The target is the phage gp6-like head-tail connector protein.

Target sequence: MSLKRQKRQIPKNRKPGVKVEISAEQMAQIKAHLRVDSDAEDTLIGAYASAAVDYVEHFCDGALVEVLTPPAEEKEPPREVLFTSGIWAAMLLLIGHWYANREAASQNLAETPLGVEALLLQHRRWH

Starting minibinder sequence: SLDDLDPQEREILDTIQNYIAYIRYKLTDPDDIEGTIILVFSMLRYLREHARERKERERRERQ

Co-folded model of the target and the binder:
Amino acid sequence: MSLKRQKRQIPKNRKPGVKVEISAEQMAQIKAHLRVDSDAEDTLIGAYASAAVDYVEHFCDGALVEVLTPPAEEKEPPREVLFTSGIWAAMLLLIGHWYANREAASQNLAETPLGVEALLLQHRRWH
Amino acid sequence: SLDDLDPQEREILDTIQNYIAYIRYKLTDPDDIEGTIILVFSMLRYLREHARERKERERRERQ
């Protein structure tokens, strides 16, 4: 008798090791977070979204992916970071911070938003 | 080179220039400076790629 009952819910949409790309649905979530109703700033907001990915990859020292490359014998695993809801929350905080400060109007907004490092530390590779 | 920018692309360039001034005149914490440099570099790369893809699309549509 087998106790290994797998739910057959195979993710269909994501290949291992493919770097994240911001979807139209994620772009809508970013705009809702920023309270932006129009398309007039879509290119700028897209640039902030791209920068948020780069920031996470820099902080965590790894490529941001939706599905990790499976481990292989006798190969060093790639430097990858799983794209989690915690990372998404950190990215929204970063984007919101940058959007609010885009004209450099206040020194009080110079610091990285509270909580970004806490959300990212669980994904950082330690040497 | 970034010779012909549309209005949204120009907005990105203006934002980059504002953040460069912010680094030079306002920021003192090295970690904030580093984070802002990452932002500026990423935005510049995004701008160049967006402008290149737009010009390529416009060229195909004229043929």

All structures and effects described here are computed predictions, untested by experiment.

## Variant 1

The combined Q8T, Y19E and G35N substitutions sharply reduce predicted affinity. In the starting binder, Q8 hydrogen-bonds to target T43, Y19 bonds to the backbone of target W98 and lies against R102, and G35 grazes target Y55. The variant cannot be placed reliably on the target, and no single mutation can be blamed. The starting sequence remains the working design.

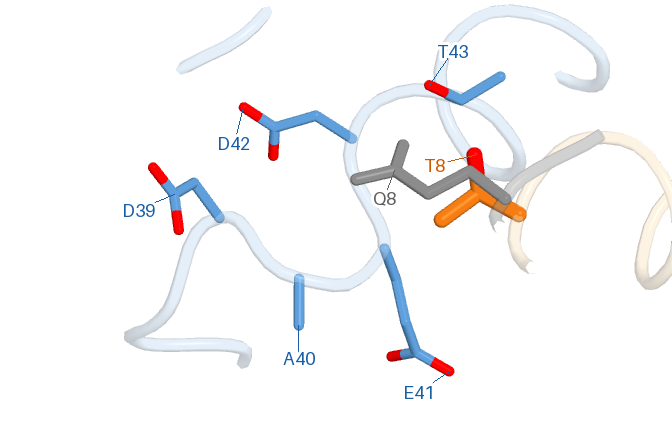
Q8T near target D39 to T43, with the old side chain in gray, the new one in orange and target residues in blue. In every panel, a dashed line is a polar contact in that particular model; only those that persist from model to model count as bonds in the text.

## Variant 2

L27M, compared with the working design, is predicted to preserve affinity. The binder's loop leucine rests against target A110, whereas the more flexible methionine only brushes L109 and A110. Binder Y19 and Y22 gain contact with target L109, which may offset the looser fit. The mutation is not kept.

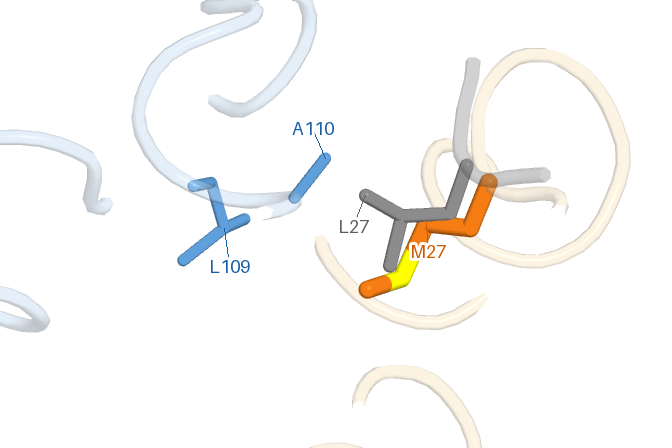
L27M beside target L109 and A110.

## Variant 3

G35S renders the binder more potent at binding the target in the model. Glycine, in the second helix, scarcely reaches target Y55, while serine sits against it. Binder I38 also gains contact with Y55, and binder M43 with target A47. A small side chain probably fills spare room here and may steady the helix. G35S enters the working design.

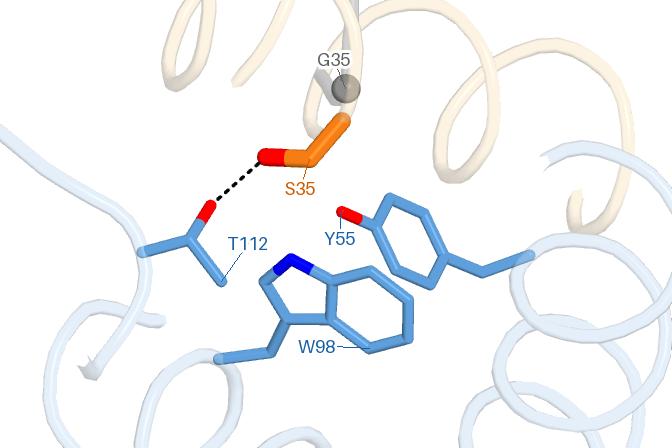
G35S with target Y55, W98 and T112.

## Variant 4

Together, the Y19F, D32E and E56A substitutions enhance predicted affinity. Lacking the hydroxyl, binder F19 loses the hydrogen bond to the target W98 backbone and leaves Y48, lying against N101, R102 and A105 as the binder repositions. The longer E32 hydrogen-bonds to target H97, which D32 hardly reached. Binder position 56 makes no lasting contact in either form. The new bond may contribute, but its effect is not isolated. All three mutations are kept.

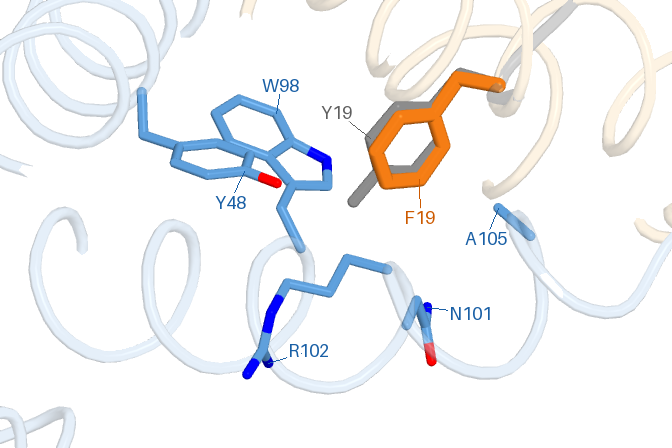
Y19F with target Y48, W98, N101, R102 and A105, the old binder overlaid on the new pose.

## Variant 5

Q8F, A21L and S35I, compared with the working design, are predicted to reduce affinity greatly. Beforehand, binder Q8 hydrogen-bonds to target T43, A21 meets target N108 and T112, and S35 meets target Y55. Each replacement is larger and nonpolar, so crowding and lost hydrogen bonding are plausible causes, though no dependable bound structure emerges. The variant is discarded.

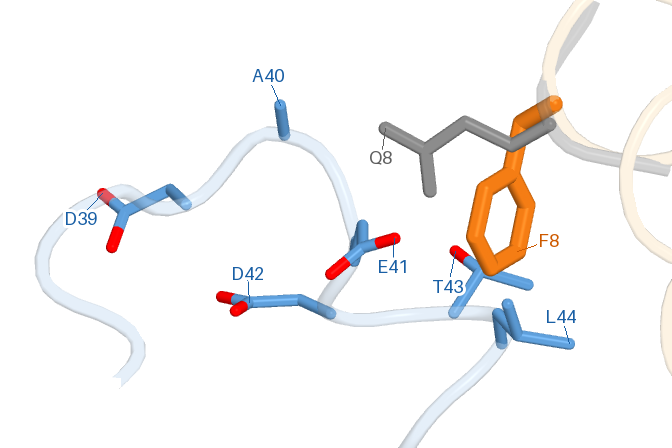
Q8F near target D39 to L44, the variant overlaid on the earlier design's pose.

## Variant 6

I12L, S35G and F41R together render the binder more potent in predicted binding. Binder L12 keeps contact with target A47 but not T43 or L44, G35 loosens contact with target Y55, and R41 gives up the phenylalanine's contact with target Q122. The binder resettles, and its Q8 gains contact with target A40 and hydrogen bonds to the D39 and D42 backbone. Meanwhile, binder E11 leaves target L44, and binder N18 leaves target A105 and S106.

The mutated sites mostly lose contacts, so the benefit may come from the new placement. All three mutations are adopted, returning position 35 to glycine.

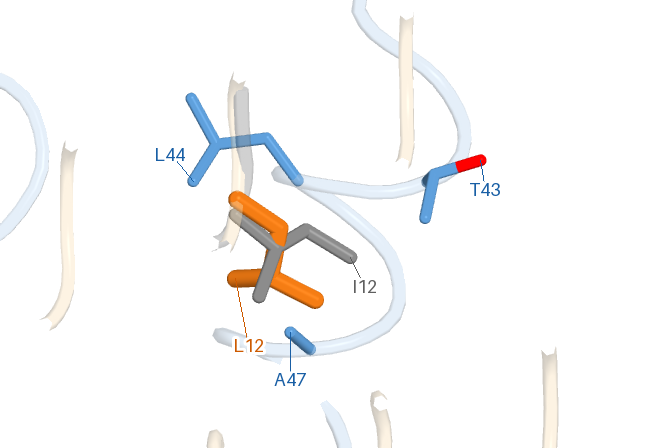
I12L with target T43, L44 and A47, the old binder overlaid on the new pose.

## Variant 7

The Y22L substitution is neutral with respect to predicted affinity. Tyrosine, in the binder's first helix, skims target A104, L109 and A110, while leucine settles against A104 alone. The aromatic ring therefore appears dispensable here. The working design is unchanged.

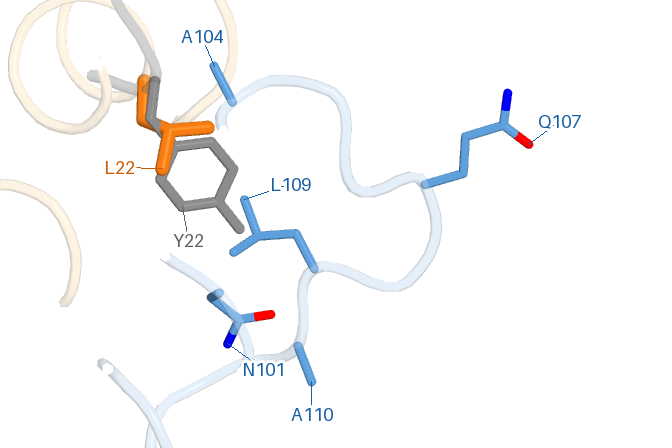
Y22L with target N101, A104, Q107, L109 and A110.

## Variant 8

A56E is predicted to preserve the affinity of the working design. Neither side chain engages the target consistently from this site on the second helix. The neutral reversal suggests that E56A contributed little to variant 4. Alanine stays.

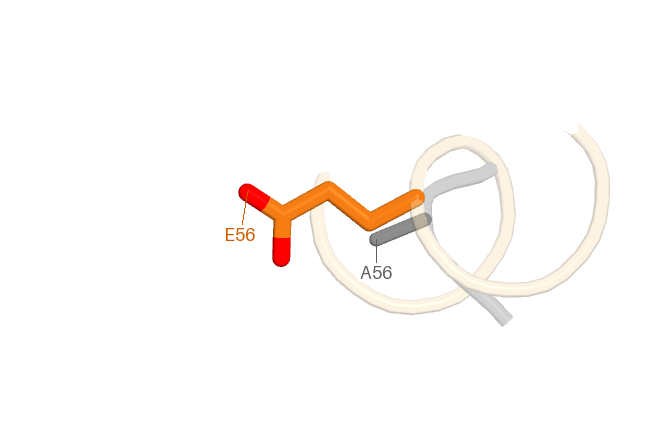
A56E, the old binder overlaid on the new pose, with no target residue near enough to draw.

## Variant 9

L12F, S42N and R45K render the binder far less potent in modelled binding. In the working design, L12 touches target A47, S42 fits against target A51 and hydrogen-bonds to D54, and R45 forms a salt bridge with that same aspartate. The variant has no reliable binding geometry. Added bulk near the target's alanines or disturbed pairing with D54 could be responsible, since lysine keeps arginine's charge but not its reach or shape. None of the mutations is kept.

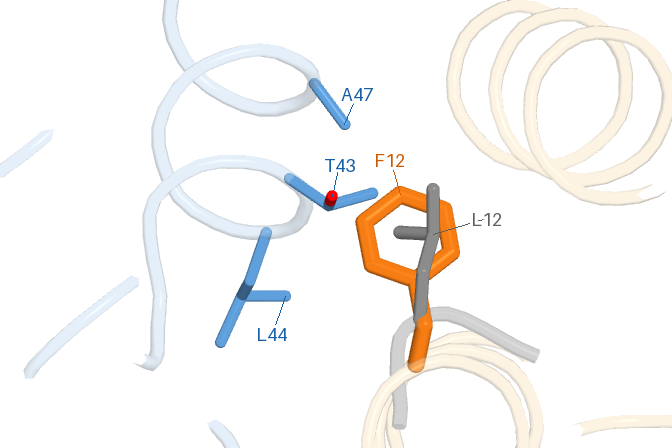
L12F beside target T43, L44 and A47.

## Variant 10

The L12V substitution leaves computed affinity about the same. Valine trades leucine's contact with target A47 for T43 and L44, and binder E11 regains contact with L44. This patch seems to accept aliphatic side chains of different shapes. The working design retains L12.

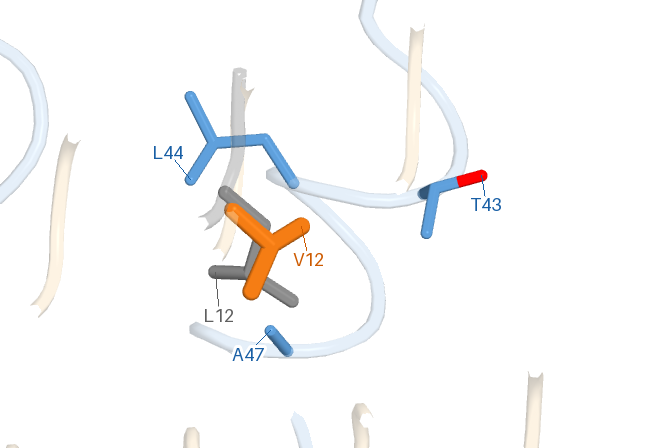
L12V beside target T43, L44 and A47.

## Variant 11

E11R, T15F and I38S, compared with the working design, are predicted to reduce affinity severely. Binder E11 sits near the like-charged target E41, T15 rests on target L44, and I38 spans target D54, Y55 and H58. Arginine should relieve the repulsion, but phenylalanine may crowd L44, and serine removes nonpolar surface. Without a trustworthy complex, these explanations remain tentative. The variant is set aside.

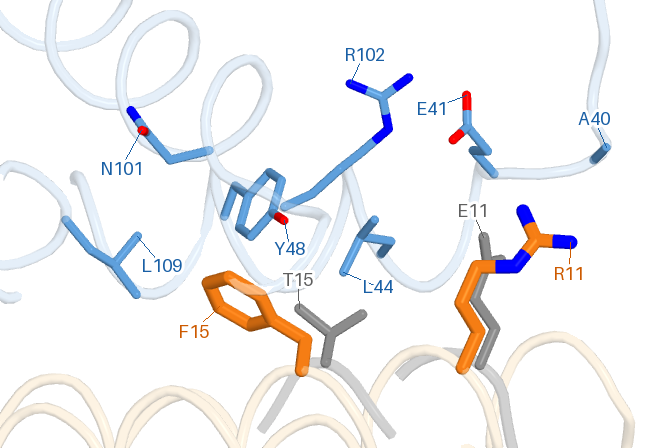
T15F and E11R with target residues including E41, L44, Y48 and R102.

## Variant 12

Q8R, E11L and K26F render the binder neither more nor less potent in predicted binding. Binder R8 forms a salt bridge with target D39 and still bonds to its backbone, but loses glutamine's hydrogen bonds to A40, D42 and T43. L11 removes a like-charge pairing and lies against target E41 and L44, while F26 reaches target A105, where lysine had no stable contact. Gains and losses may cancel, and the mutations are not adopted.

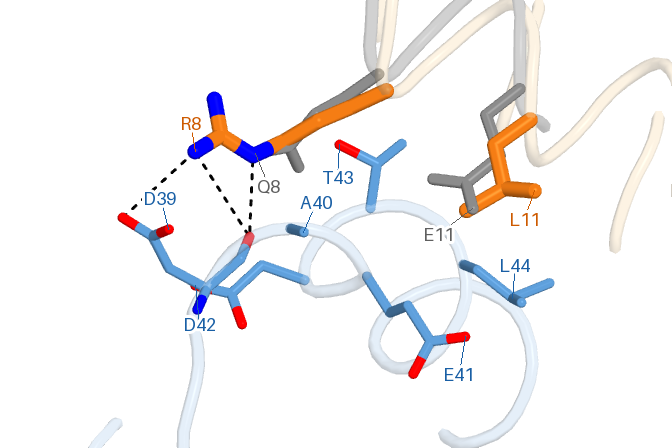
Q8R and E11L near target D39 to L44.

## Variant 13

The L39H substitution greatly reduces predicted affinity. Histidine contacts target Y48 and W98 just as leucine does, but neighboring binder I38 loses its hold on target D54 and Y55. A polar, rigid ring probably suits this aromatic site poorly and disturbs adjacent packing, so keeping the same partners need not mean keeping the same fit. L39 is retained.

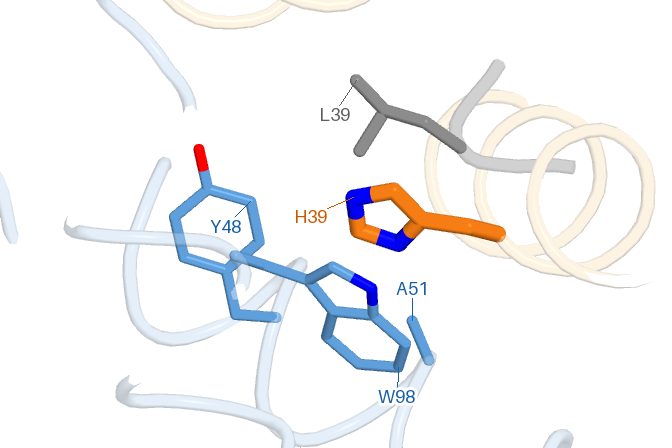
L39H with target Y48, A51 and W98.

## Variant 14

F19Y, Y22L and I37T, compared with the working design, are predicted to enhance affinity. Whereas F19 lies against target N101 and R102, Y19 contacts Y48, W98 and R102 and hydrogen-bonds to Y48 and the W98 backbone. Binder L22 replaces glancing contacts with a closer fit to target A104 and A105, and position 37 stays out of the interface. Binder N18 gains contact with target E103 and bonds to the R102 and A105 backbone.

Because Y22L alone is neutral, the restored hydroxyl is a plausible contributor, although no variant isolates it. All three mutations join the working design.

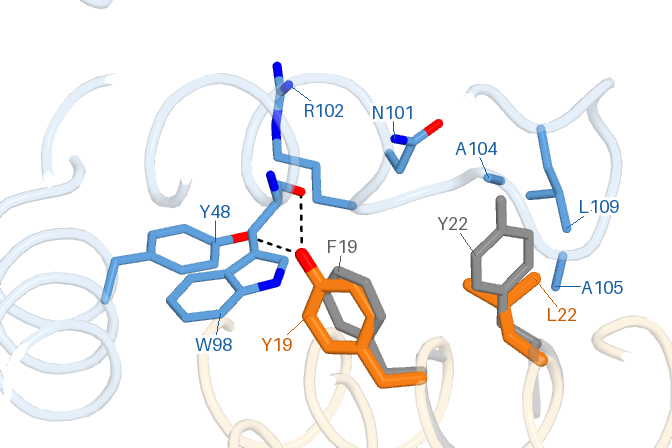
F19Y and Y22L with target residues including Y48, W98, R102, A104 and A105.

## Variant 15

R45L renders the binder much less potent at binding in the model. Arginine forms a salt bridge with target D54 and a hydrogen bond with S50, while leucine can form neither and finds no lasting partner. Binder N18 also loses its contacts with target R102, E103 and A105. New contacts from binder L12 to target T43, and from binder S42 to the target A51 backbone, apparently cannot compensate. R45 stays.

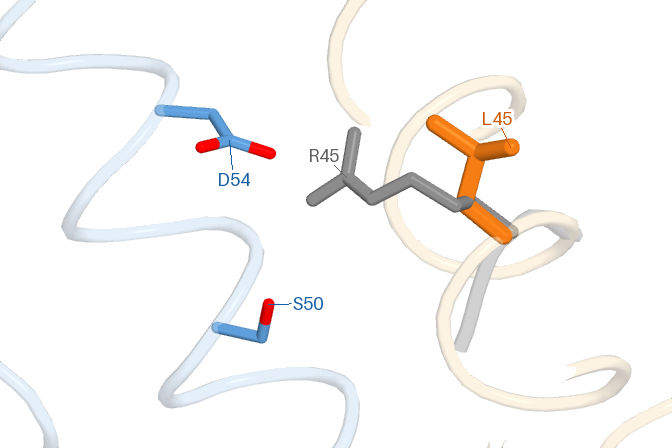
R45L opposite target S50 and D54.

## Variant 16

The Q8S substitution is neutral with respect to modelled affinity. Serine keeps a hydrogen bond to target T43 but lacks glutamine's bonds to the backbone of D39, A40, D42 and T43. Elsewhere, binder E32 gains packing against target H97. The glutamine network thus seems to matter less than its extent suggests. The working design keeps Q8.

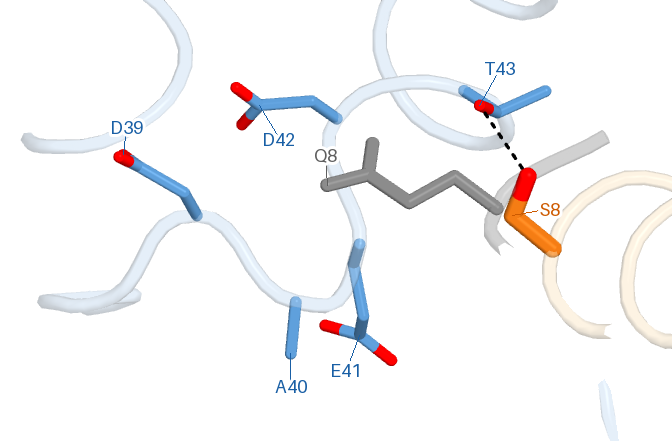
Q8S near target D39 to T43.

## Variant 17

L2F, A21E and A56E are predicted to preserve affinity relative to the working design. Binder positions 2 and 56 remain without stable partners, while E21 lies against target L109 in place of alanine's faint contact with A105. The binder moves, and its N18 loses contact with target E103 and the bond to A105, perhaps offsetting any gain. The variant is not taken further.

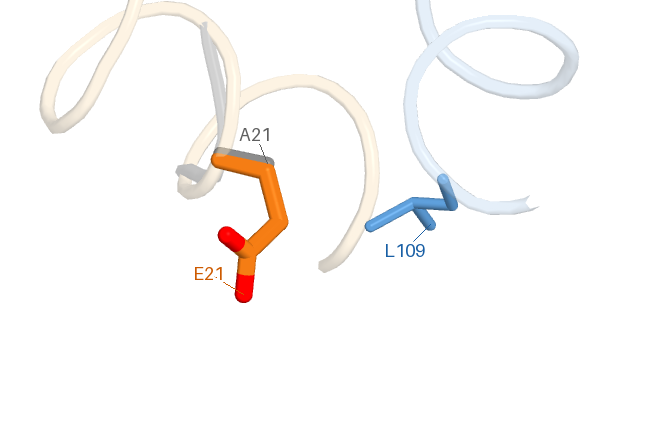
A21E beside target L109, the old binder overlaid on the new pose.

## Variant 18

L22K, L39D and M43H render the binder far less potent in computed binding. All three replace nonpolar residues: L22 against target A104 and A105, L39 against target Y48 and W98, and M43 against target A47 and Y48. No credible bound arrangement is obtained. Burying charged or polar groups is probably costly, consistent with L39H, but the individual effects are unresolved. The mutations are rejected.

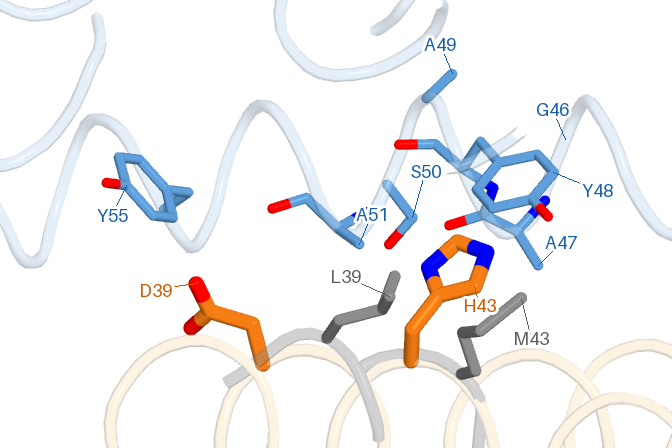
L39D and M43H near target G46 to A51 and Y55, the variant overlaid on the earlier design's pose.

## Variant 19

The Q8S, E11D and I38V substitutions reduce predicted affinity. Each shortens a binder side chain: S8 keeps only a bond to target T43, D11 withdraws from target E41, and V38 holds target D54 and H58 but loses Y55. As the binder changes position, its N18 loses target E103 and A105, and its Y19 loses target R102. Since Q8S alone is neutral, the cost probably involves E11D, I38V or the combination. The working design stands.

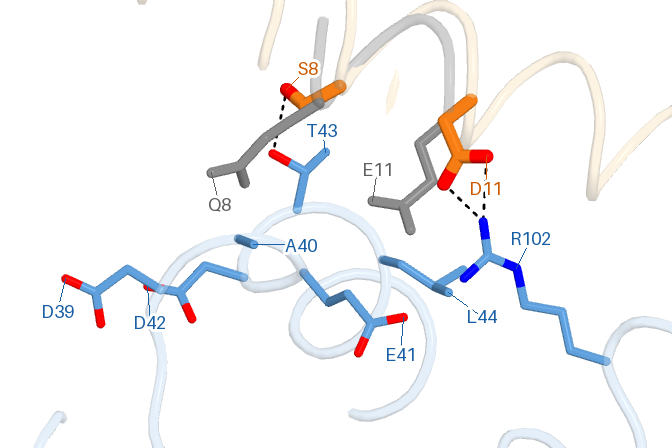
Q8S and E11D with target D39 to L44 and R102.

## Final design and target preferences

The best design overall is variant 14, which is predicted to bind far better than the start. It differs by I12L, Y22L, D32E, I37T, F41R and E56A.

Final sequence: SLDDLDPQERELLDTIQNYIALIRYKLTDPDEIEGTTILVRSMLRYLREHARERKARERRERQ

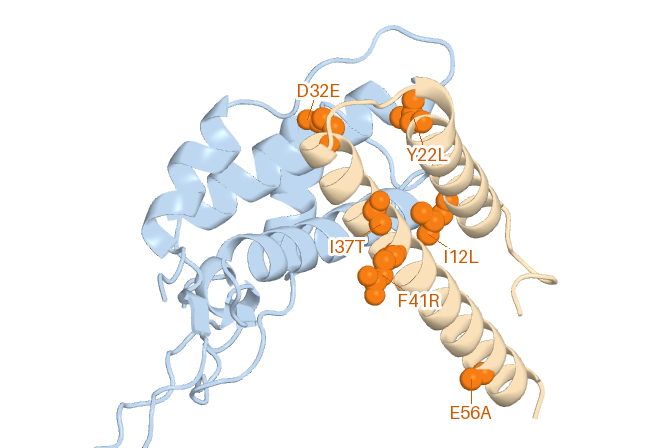
The final complex, with the target in pale blue, the binder in pale orange and side chains that differ from the start as orange spheres.

The predictions favor a second helix that combines nonpolar packing with polar pairing to target D54. The clearest evidence, from single mutations, supports leucine at binder position 39, against target Y48 and W98, and arginine at 45, reaching target D54 and S50. Combined mutations give less direct support for I38 across target D54, Y55 and H58, a small hydrogen-bonding S42 beside D54, and a nonpolar M43 against target A47 and Y48. Binder E34, Y46 and H50 also contact the target but are never varied.

On the first helix, the best predicted interface uses Y19 to bond with target Y48 and W98 and N18 to bond with the target backbone between N101 and A105, although phenylalanine at 19 also appears in an improved variant. Binder position 12 accepts medium-sized aliphatic residues, position 8 glutamine or serine, and position 22 leucine or tyrosine.

The predictions disfavor a polar residue at binder position 39 and loss of the salt bridge at 45. More tentatively, they favor keeping position 35 as small as glycine or serine, leaving I38 unshortened, and avoiding phenylalanine at 8, 12 and 15, as the alternatives appear only in poorly performing combinations.